Biochemist: What surface does this 79-residue minibinder cover? Its target is a VapC family toxin from a type II toxin-antitoxin system of a Candidatus Diapherotrites archaeon.

Target sequence: MTCLESDFLIALMHKDAEAVQKFLNLEKGSLPLCITPITAAELFHGAFKSKNPSELEKVESVLSALGFLYFDFLSAKYCGSIMAFLDKAGHIGDLDTLTGAICARYGETLVTKNIKHFSKIKNLKIETW

Starting binder: VYRYTKRRRLRLLFFILRWIREALASGDSNENYDKFKKLANKLVERIKALIEEIENSDDDDDDDFFYDFDDDDFFFFFN

Backbone model:
């Protein structure tokens, strides 16, 4: 599967032309598109913070169409391992760590422009947009 | 792993097309206008292809597709 990070989905919902083109290329591919619970929570947080009902509708529309990678027992183990490494290598933020841990646990590629943060996560495949 | 069905993909493609057409109607810059027009055409072509895939498929993947499209989505696609 291919996992979509919050920055990509935000750009897509706001009609970023490069994000829309990237989505078309991904959707034509053979791999299912998915999200993490962390990405879902981040999008809902942004929508409720905006106080704009149309933003909430966009988030619900996008997320209802995507696959969902659950935070399971192995995700927790991967997350703990990654956090311990980042204590020495430099923190990237708890939400990014959780997102990357889930994607790494499932062996899925993460689509994001935040290469600086996510490249610190061992065995995480990253595709920019 | 959660679901990523052809009918859910189709629904998302329609939402994106609607958002692009709304941007075109608002009168954006010339550079963005041409990009959005090309993207809208690509979206329409992909939507048509995916509808054909669904109609020719023997797979039943409509378990969550009780509300395929509202009238506005169908209006924008077929007009």
């Amino acid at each position: 599967m291919t996992c979509l990070e919050s920055d990509f989905l935000i750009a897509l919902m706001h009609k970023d032309a490069e994000a829309v083109q990237k989505f078309l290329n991904l959707e034509k591919g053979s791999l299912p598109l998915c999200i993490t619970p962390i990405t879902a929570a981040e999008l809902f947080h942004g929508a409720f913070k905006s106080k704009n009902p149309s933003e909430l509708e966009k988030v619900e529309s996008v997320l209802s169409a995507l696959g969902f990678l659950y935070f399971d027992f192995l995700s927790a183990k991967y997350c703990g391992s990654i956090m311990a490494f980042l204590d020495k290598a430099g923190h990237i933020g708890d939400l990014d760590t959780l997102t990357g841990a889930i994607c790494a646990r499932y062996g899925e590629t993460l689509v994001t422009k935040n290469i600086k943060h996510f490249s610190k996560i061992k065995n995480l495949k990253i595709e920019t947009w | 792993v959660y679901r990523y069905t052809k009918r859910r993909r189709l629904r998302l493609l329609f939402f994106i097309l609607r958002w692009i057409r709304e941007a075109l109607a608002s009168g954006d810059s010339n550079e963005n206008y041409d990009k959005f027009k090309k993207l809208a055409n690509k979206l329409v072509e992909r939507i048509k292809a995916l509808i054909e895939e669904i109609e020719n498929s023997d797979d039943d993947d409509d378990d969550d597709f009780f509300y395929d499209f509202d009238d506005d989505d169908f209006f924008f696609f077929f007009n």

Structural biologist: It covers two mostly helical stretches of the target, Leu12 to Lys28 and Lys58 to Ala65, plus adjoining loops, using two helices and its N-terminal loop. Every structure and effect on binding here comes from computation, not experiment.

Biochemist: Binder Ile16 rests against target Leu12, Val20 and Phe23. Assume Ile16→Phe is introduced. Is binding predicted to drop?

Structural biologist: Yes, it's predicted to drop, and no reliable binding arrangement emerges. The ring is probably too bulky for that hydrophobic patch. The starting design remains the incumbent, our best so far.

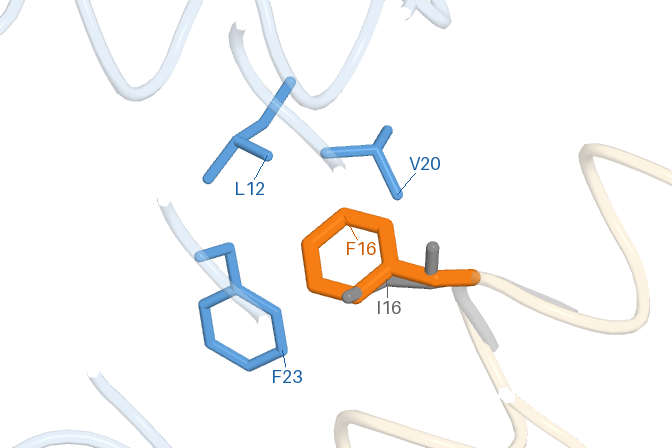
Ile16→Phe beside target Leu12, Val20 and Phe23, with the old side chain gray, the new one orange and target residues blue. In every panel, a dashed line is a polar contact in that particular model; the text follows the consensus of the predictions, so the two can differ.

Biochemist: Binder Phe15 touches target Ser61, and binder Leu43 meets target Leu24. Does Phe15→Leu + Leu43→Lys reduce affinity?

Structural biologist: Yes, predicted affinity falls sharply, and the candidate can't be placed with confidence. Putting a charge against target Leu24 may be costly, but neither substitution is assessed alone.

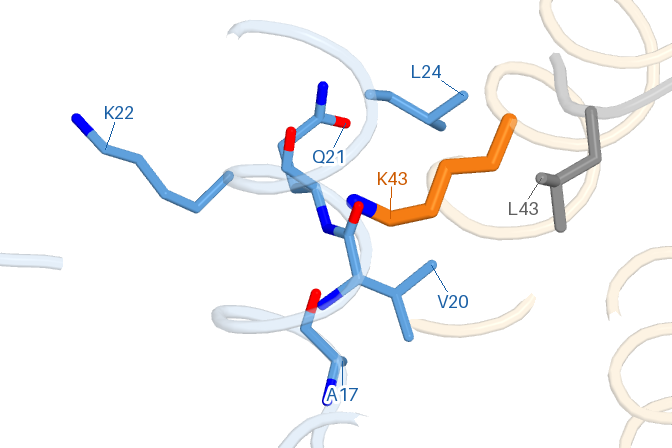
Leu43→Lys, overlaid on the incumbent's pose, near target Val20, Gln21 and Leu24.

Biochemist: Binder Arg46 forms a salt bridge with target Glu27 and touches Lys28. Would the Arg46→Glu candidate bind more weakly than the incumbent, or more strongly?

Structural biologist: Far more weakly, by prediction, with no dependable pose. Reversing the charge presumably turns attraction to target Glu27 into repulsion.

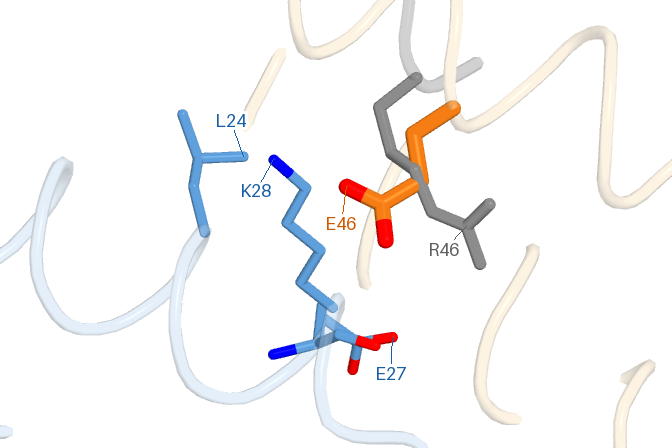
Arg46→Glu with target Leu24, Glu27 and Lys28.

Biochemist: Binder Ile20 only grazes target Lys15 and Val20. Would Ile20→Val strengthen the grip?

Structural biologist: No, modelled binding stays roughly where it was. Valine settles against target Val20, so the missing methyl group seems to matter little. The incumbent keeps isoleucine.

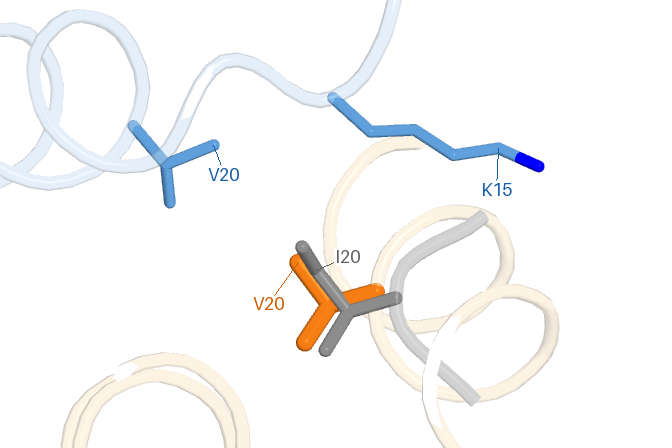
Ile20→Val with target Lys15 and Val20.

Biochemist: Binder Val1 touches target Met1, and binder Lys42 hydrogen-bonds to target Gln21. Would Val1→Gln + Lys42→Gln be expected to raise or lower binding?

Structural biologist: Raise it, the prediction says, and both carry forward. Gln1 has no steady partner, while Gln42 keeps the hydrogen bond and adds packing against target Leu24. That packing could explain the gain, though the two substitutions aren't separated.

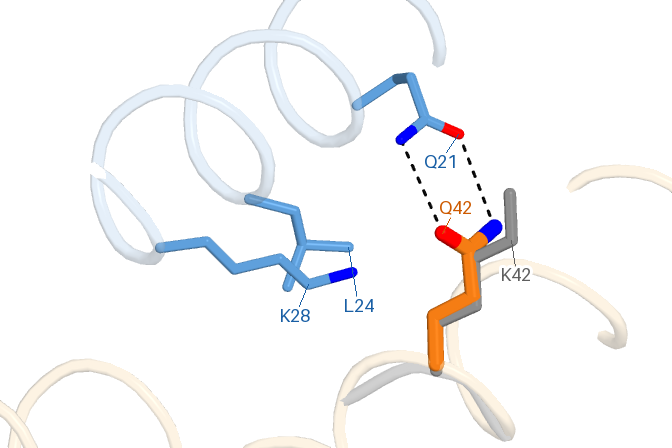
Lys42→Gln with target Gln21, Leu24 and Lys28.

Biochemist: Back at binder Ile20, on the fringe of target Lys15 and Val20, does Ile20→Tyr make the binder less effective?

Structural biologist: Yes, it's predicted to be much less effective, and its placement becomes uncertain. Since valine is tolerated, I suspect there is too little room for a large ring.

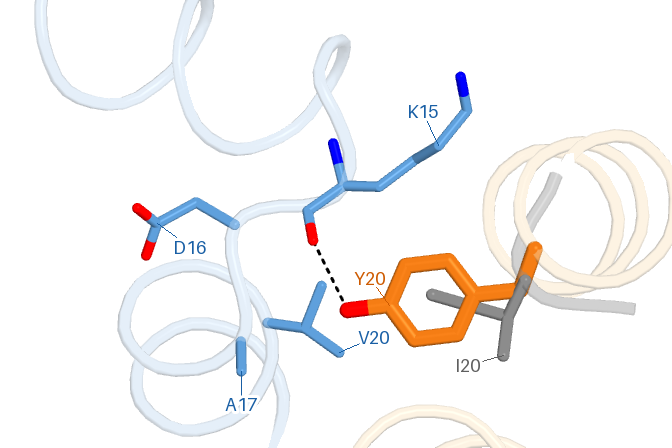
Ile20→Tyr with target Lys15, Asp16, Ala17 and Val20.

Biochemist: Binder Phe15 still lies against target Ser61. Suppose Phe15→Asn is introduced. Is binding predicted to drop?

Structural biologist: No, it's predicted to rise, and Asn15 joins the incumbent. It only brushes target Ser61, so contacts don't explain the gain. Perhaps a small polar group suits that spot better than a hydrophobic ring.

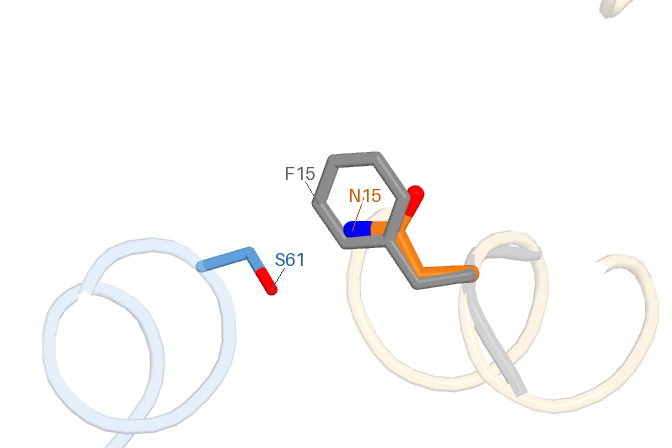
Phe15→Asn beside target Ser61.

Biochemist: Does Ile16→Val, where the binder meets target Leu12, Val20 and Phe23, reduce affinity?

Structural biologist: Yes, computed affinity decreases. Valine reaches the same residues, but the binder shifts. Its Arg9 and Arg46 gain contacts with target Glu27, while its Tyr4 leaves target Leu33 and its Arg8 loses a hydrogen bond to the target's Ser64 backbone. With phenylalanine also worse, isoleucine appears closely matched to the space.

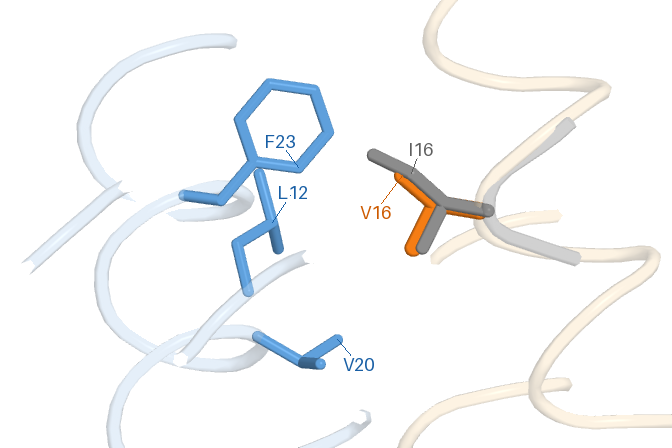
Ile16→Val with target Leu12, Val20 and Phe23.

Biochemist: In the binder's loop, Tyr4 lies across target Pro32, Leu33 and Leu66; in its first helix, Leu13 touches target Glu27. Would Tyr4→Glu + Leu13→Trp bind more weakly or more strongly?

Structural biologist: Much more weakly is the prediction, with no trustworthy pose. A charge on a hydrophobic patch, crowding by tryptophan, or both could be responsible.

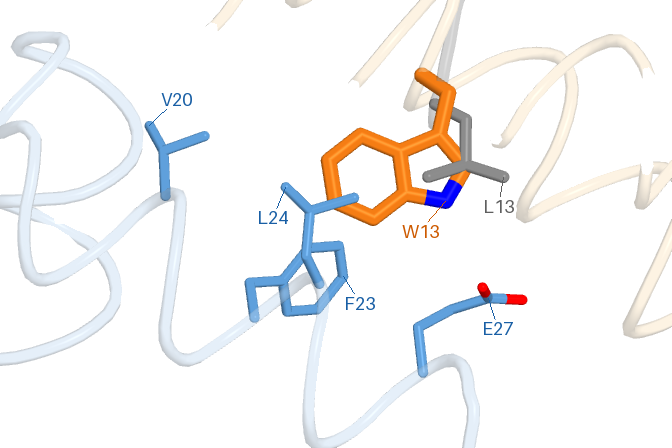
Leu13→Trp with target Val20, Phe23, Leu24 and Glu27.

Biochemist: Binder Arg46 now lies against target Leu24 and Glu27, retaining its salt bridge. Would Arg46→Met strengthen the grip?

Structural biologist: No, the modelled grip weakens greatly. Methionine keeps that packing but can't form the salt bridge. Binder Ile20 also loses contact with target Lys15, and binder Gln42 its hydrogen bond to target Gln21. Together with the glutamate result, this suggests the positive charge matters.

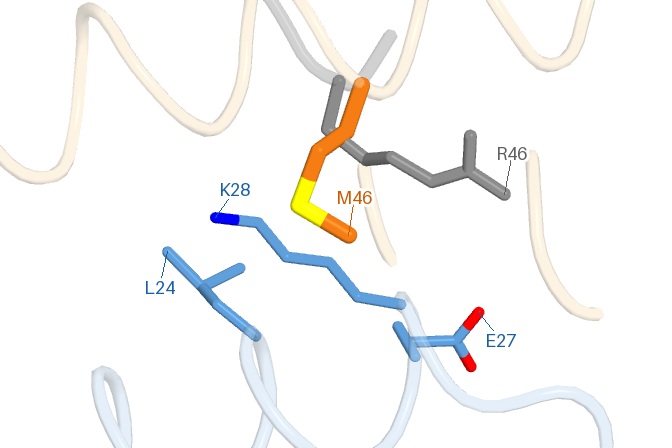
Arg46→Met with target Leu24, Glu27 and Lys28.

Biochemist: Binder Leu39 covers target Ala17, Val20 and Gln21, while binder Gln42 bonds to that glutamine and touches target Leu24. Relative to the incumbent, would Leu39→Trp + Gln42→Ser raise or lower binding?

Structural biologist: It's expected to lower it steeply, and no convincing complex emerges. Tryptophan may be too large, or serine too short to reach target Gln21.

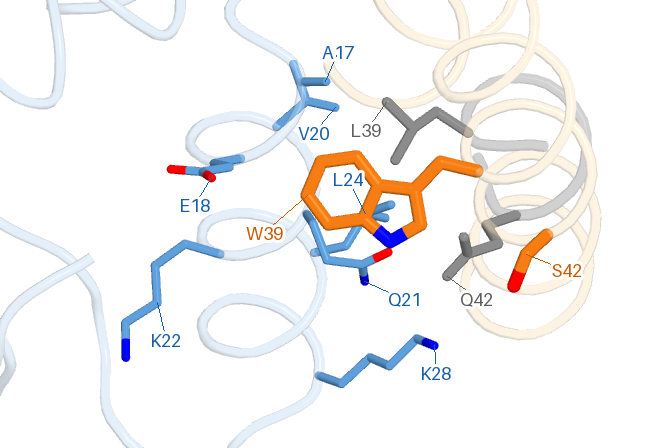
Leu39→Trp + Gln42→Ser, overlaid on the incumbent's pose, near target Ala17, Val20, Gln21 and Leu24.

Biochemist: Binder Arg8 hydrogen-bonds to the target's Ser64 backbone and touches Ala65; binder Leu13 meets target Glu27. Does Arg8→Lys + Leu13→Val make the binder less effective?

Structural biologist: Yes, less effective in the prediction. Lys8 keeps the Ala65 contact but loses the hydrogen bond, while Val13 touches target Phe23 and Glu27. Elsewhere, binder Tyr2 gains a backbone hydrogen bond with target Phe68, and binder Tyr4 bonds to target Glu27, but binder Arg46 loses packing there. These mixed changes offer no clear cause.

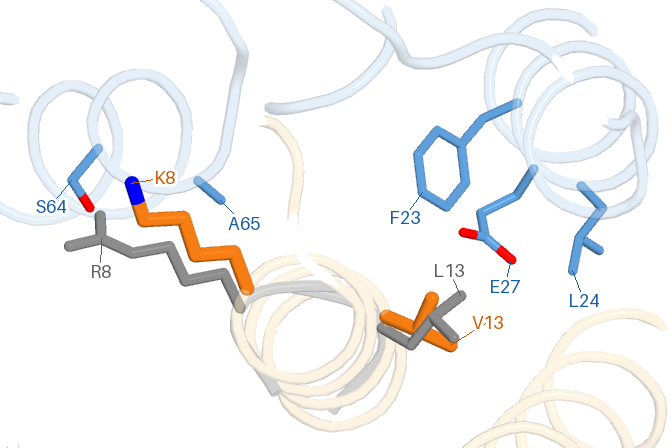
Arg8→Lys + Leu13→Val with target Phe23, Glu27, Ser64 and Ala65.

Biochemist: Binder Gln1 skims target Met1 and Gly67, and binder Arg3 hydrogen-bonds to the target's Leu63 backbone. Assume Gln1→Leu + Arg3→Lys is introduced. Is binding predicted to drop?

Structural biologist: Yes, it's predicted to drop. Leu1 finds target Tyr70, but Lys3 loses the hydrogen bond and only grazes target Ala65. That lost bond may matter, though either substitution could contribute.

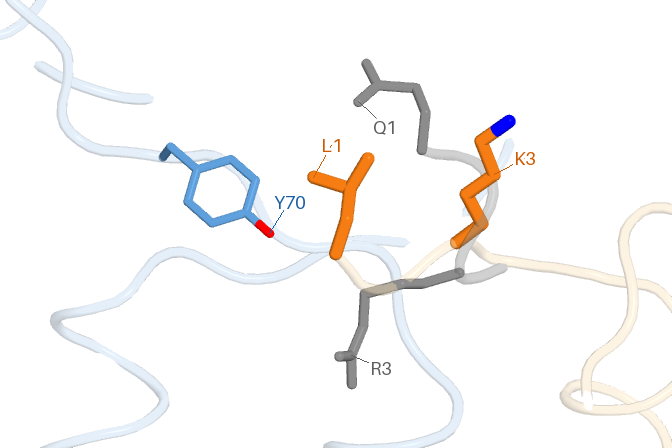
Gln1→Leu + Arg3→Lys near target Tyr70, with the incumbent overlaid on the candidate's pose.

Biochemist: Binder Tyr4 covers target Pro32, Leu33 and Leu66, and binder Ala23 touches target Lys15. Does Tyr4→Val + Ala23→Asp reduce affinity?

Structural biologist: Yes, predicted affinity decreases, although Asp23 forms a salt bridge with target Lys15. Val4 reaches only target Ala65 and Leu66, and binder Arg8 loses its hold on target Ser64 and Ala65. Those losses plausibly outweigh the new charge pair.

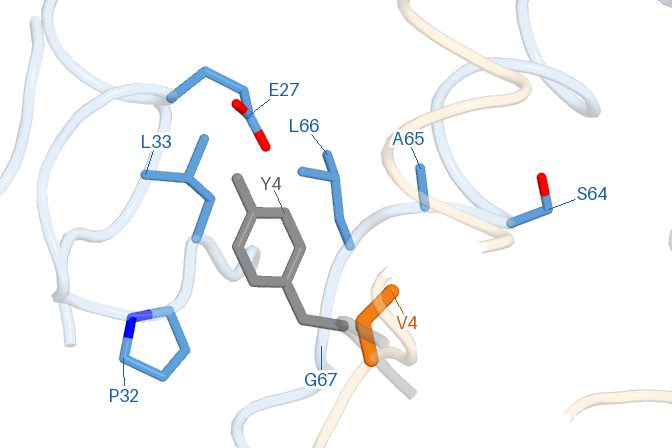
Tyr4→Val with target Pro32, Leu33, Ala65 and Leu66.

Biochemist: Binder Arg9 makes a salt bridge with target Glu27 and bonds to its backbone; binder Leu39 sits on target Ala17, Val20 and Gln21. Would Arg9→Leu + Leu39→Tyr bind more weakly or more strongly?

Structural biologist: Far more weakly, as modelled. Leu9 hardly reaches target Glu27 or Ala65. Tyr39 keeps the old contacts, adds target Leu24 and hydrogen-bonds to Gln21, but binder Tyr4, Ile20 and Lys35 lose packing. I suspect the missing arginine, without being able to clear the tyrosine.

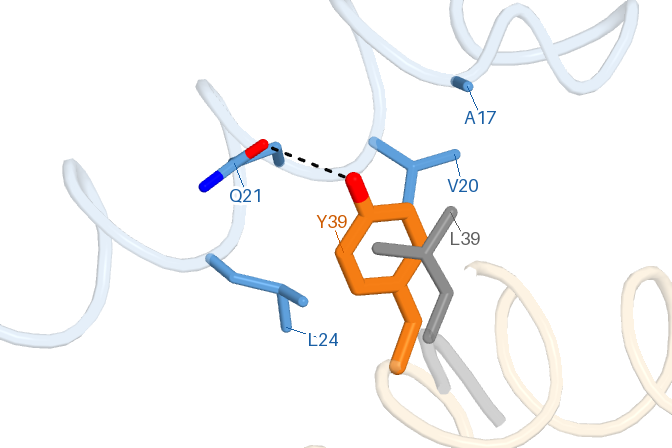
Leu39→Tyr with target Ala17, Val20, Gln21 and Leu24.

Biochemist: Binder Phe36, in the second helix, lightly brushes target Lys15 and Ala17. Would Phe36→Tyr strengthen the grip?

Structural biologist: Yes, it strengthens predicted binding and is kept. Tyr36 rests against target Lys15 and hydrogen-bonds to its backbone. The added hydroxyl apparently anchors a ring that was already close by.

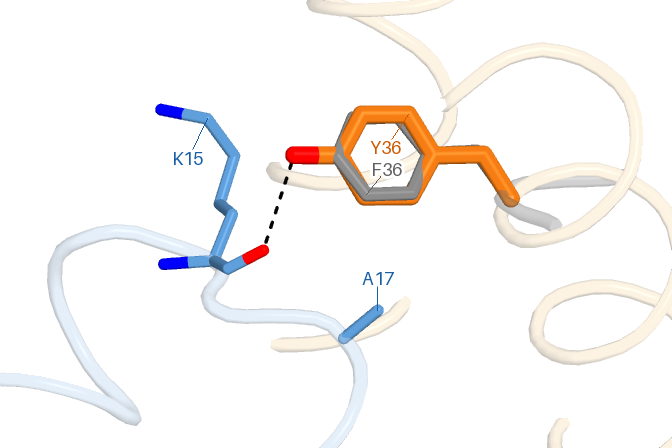
Phe36→Tyr with target Lys15 and Ala17.

Biochemist: Which design comes out best overall?

Structural biologist: The one carrying Val1→Gln + Phe15→Asn + Phe36→Tyr + Lys42→Gln. It's predicted to bind far better than the start, with a confidently modelled interface.

Its sequence: QYRYTKRRRLRLLFNILRWIREALASGDSNENYDKYKKLANQLVERIKALIEEIENSDDDDDDDFFYDFDDDDFFFFFN

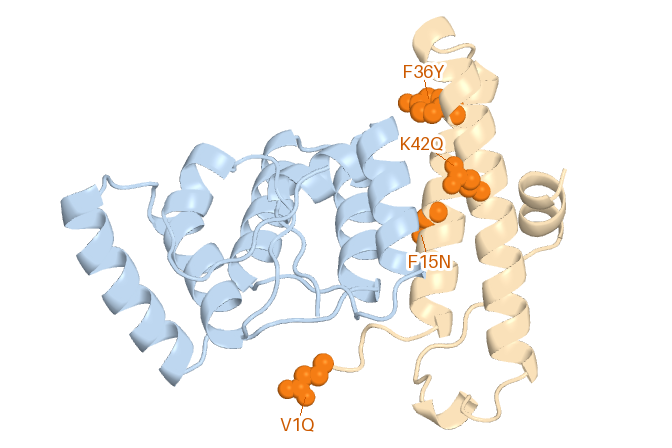
The final complex, with the target pale blue, the binder pale orange and side chains that differ from the start as orange spheres.

Biochemist: So what does this target want from a binder?

Structural biologist: The predictions favor a closely fitted hydrophobic center, with binder Ile16 on target Leu12, Val20 and Phe23. They also favor keeping binder Leu39 and Leu43 along the target's Ala17 to Leu24 stretch, and binder Tyr4 over target Pro32, Leu33 and Leu66, though that evidence comes from paired substitutions. Binder Leu12 and Trp19 add packing but are never varied.

Around that center, they favor positive charge facing target Glu27, from binder Arg46 and probably Arg9. The binder's Arg3 and Arg8 also seem worth keeping, since candidates with lysine there fare worse. Neutral polar groups appear to suit the binder's edges: Tyr36 reaching the target's Lys15 backbone, Gln42 meeting target Gln21, and Asn15 near target Ser61.

They argue against large rings at binder positions 16 and 20, against shortening Ile16, and against removing or reversing the charge at 46. Extra contacts alone are no guarantee, since several candidates gain some, give up established ones and are predicted to bind worse.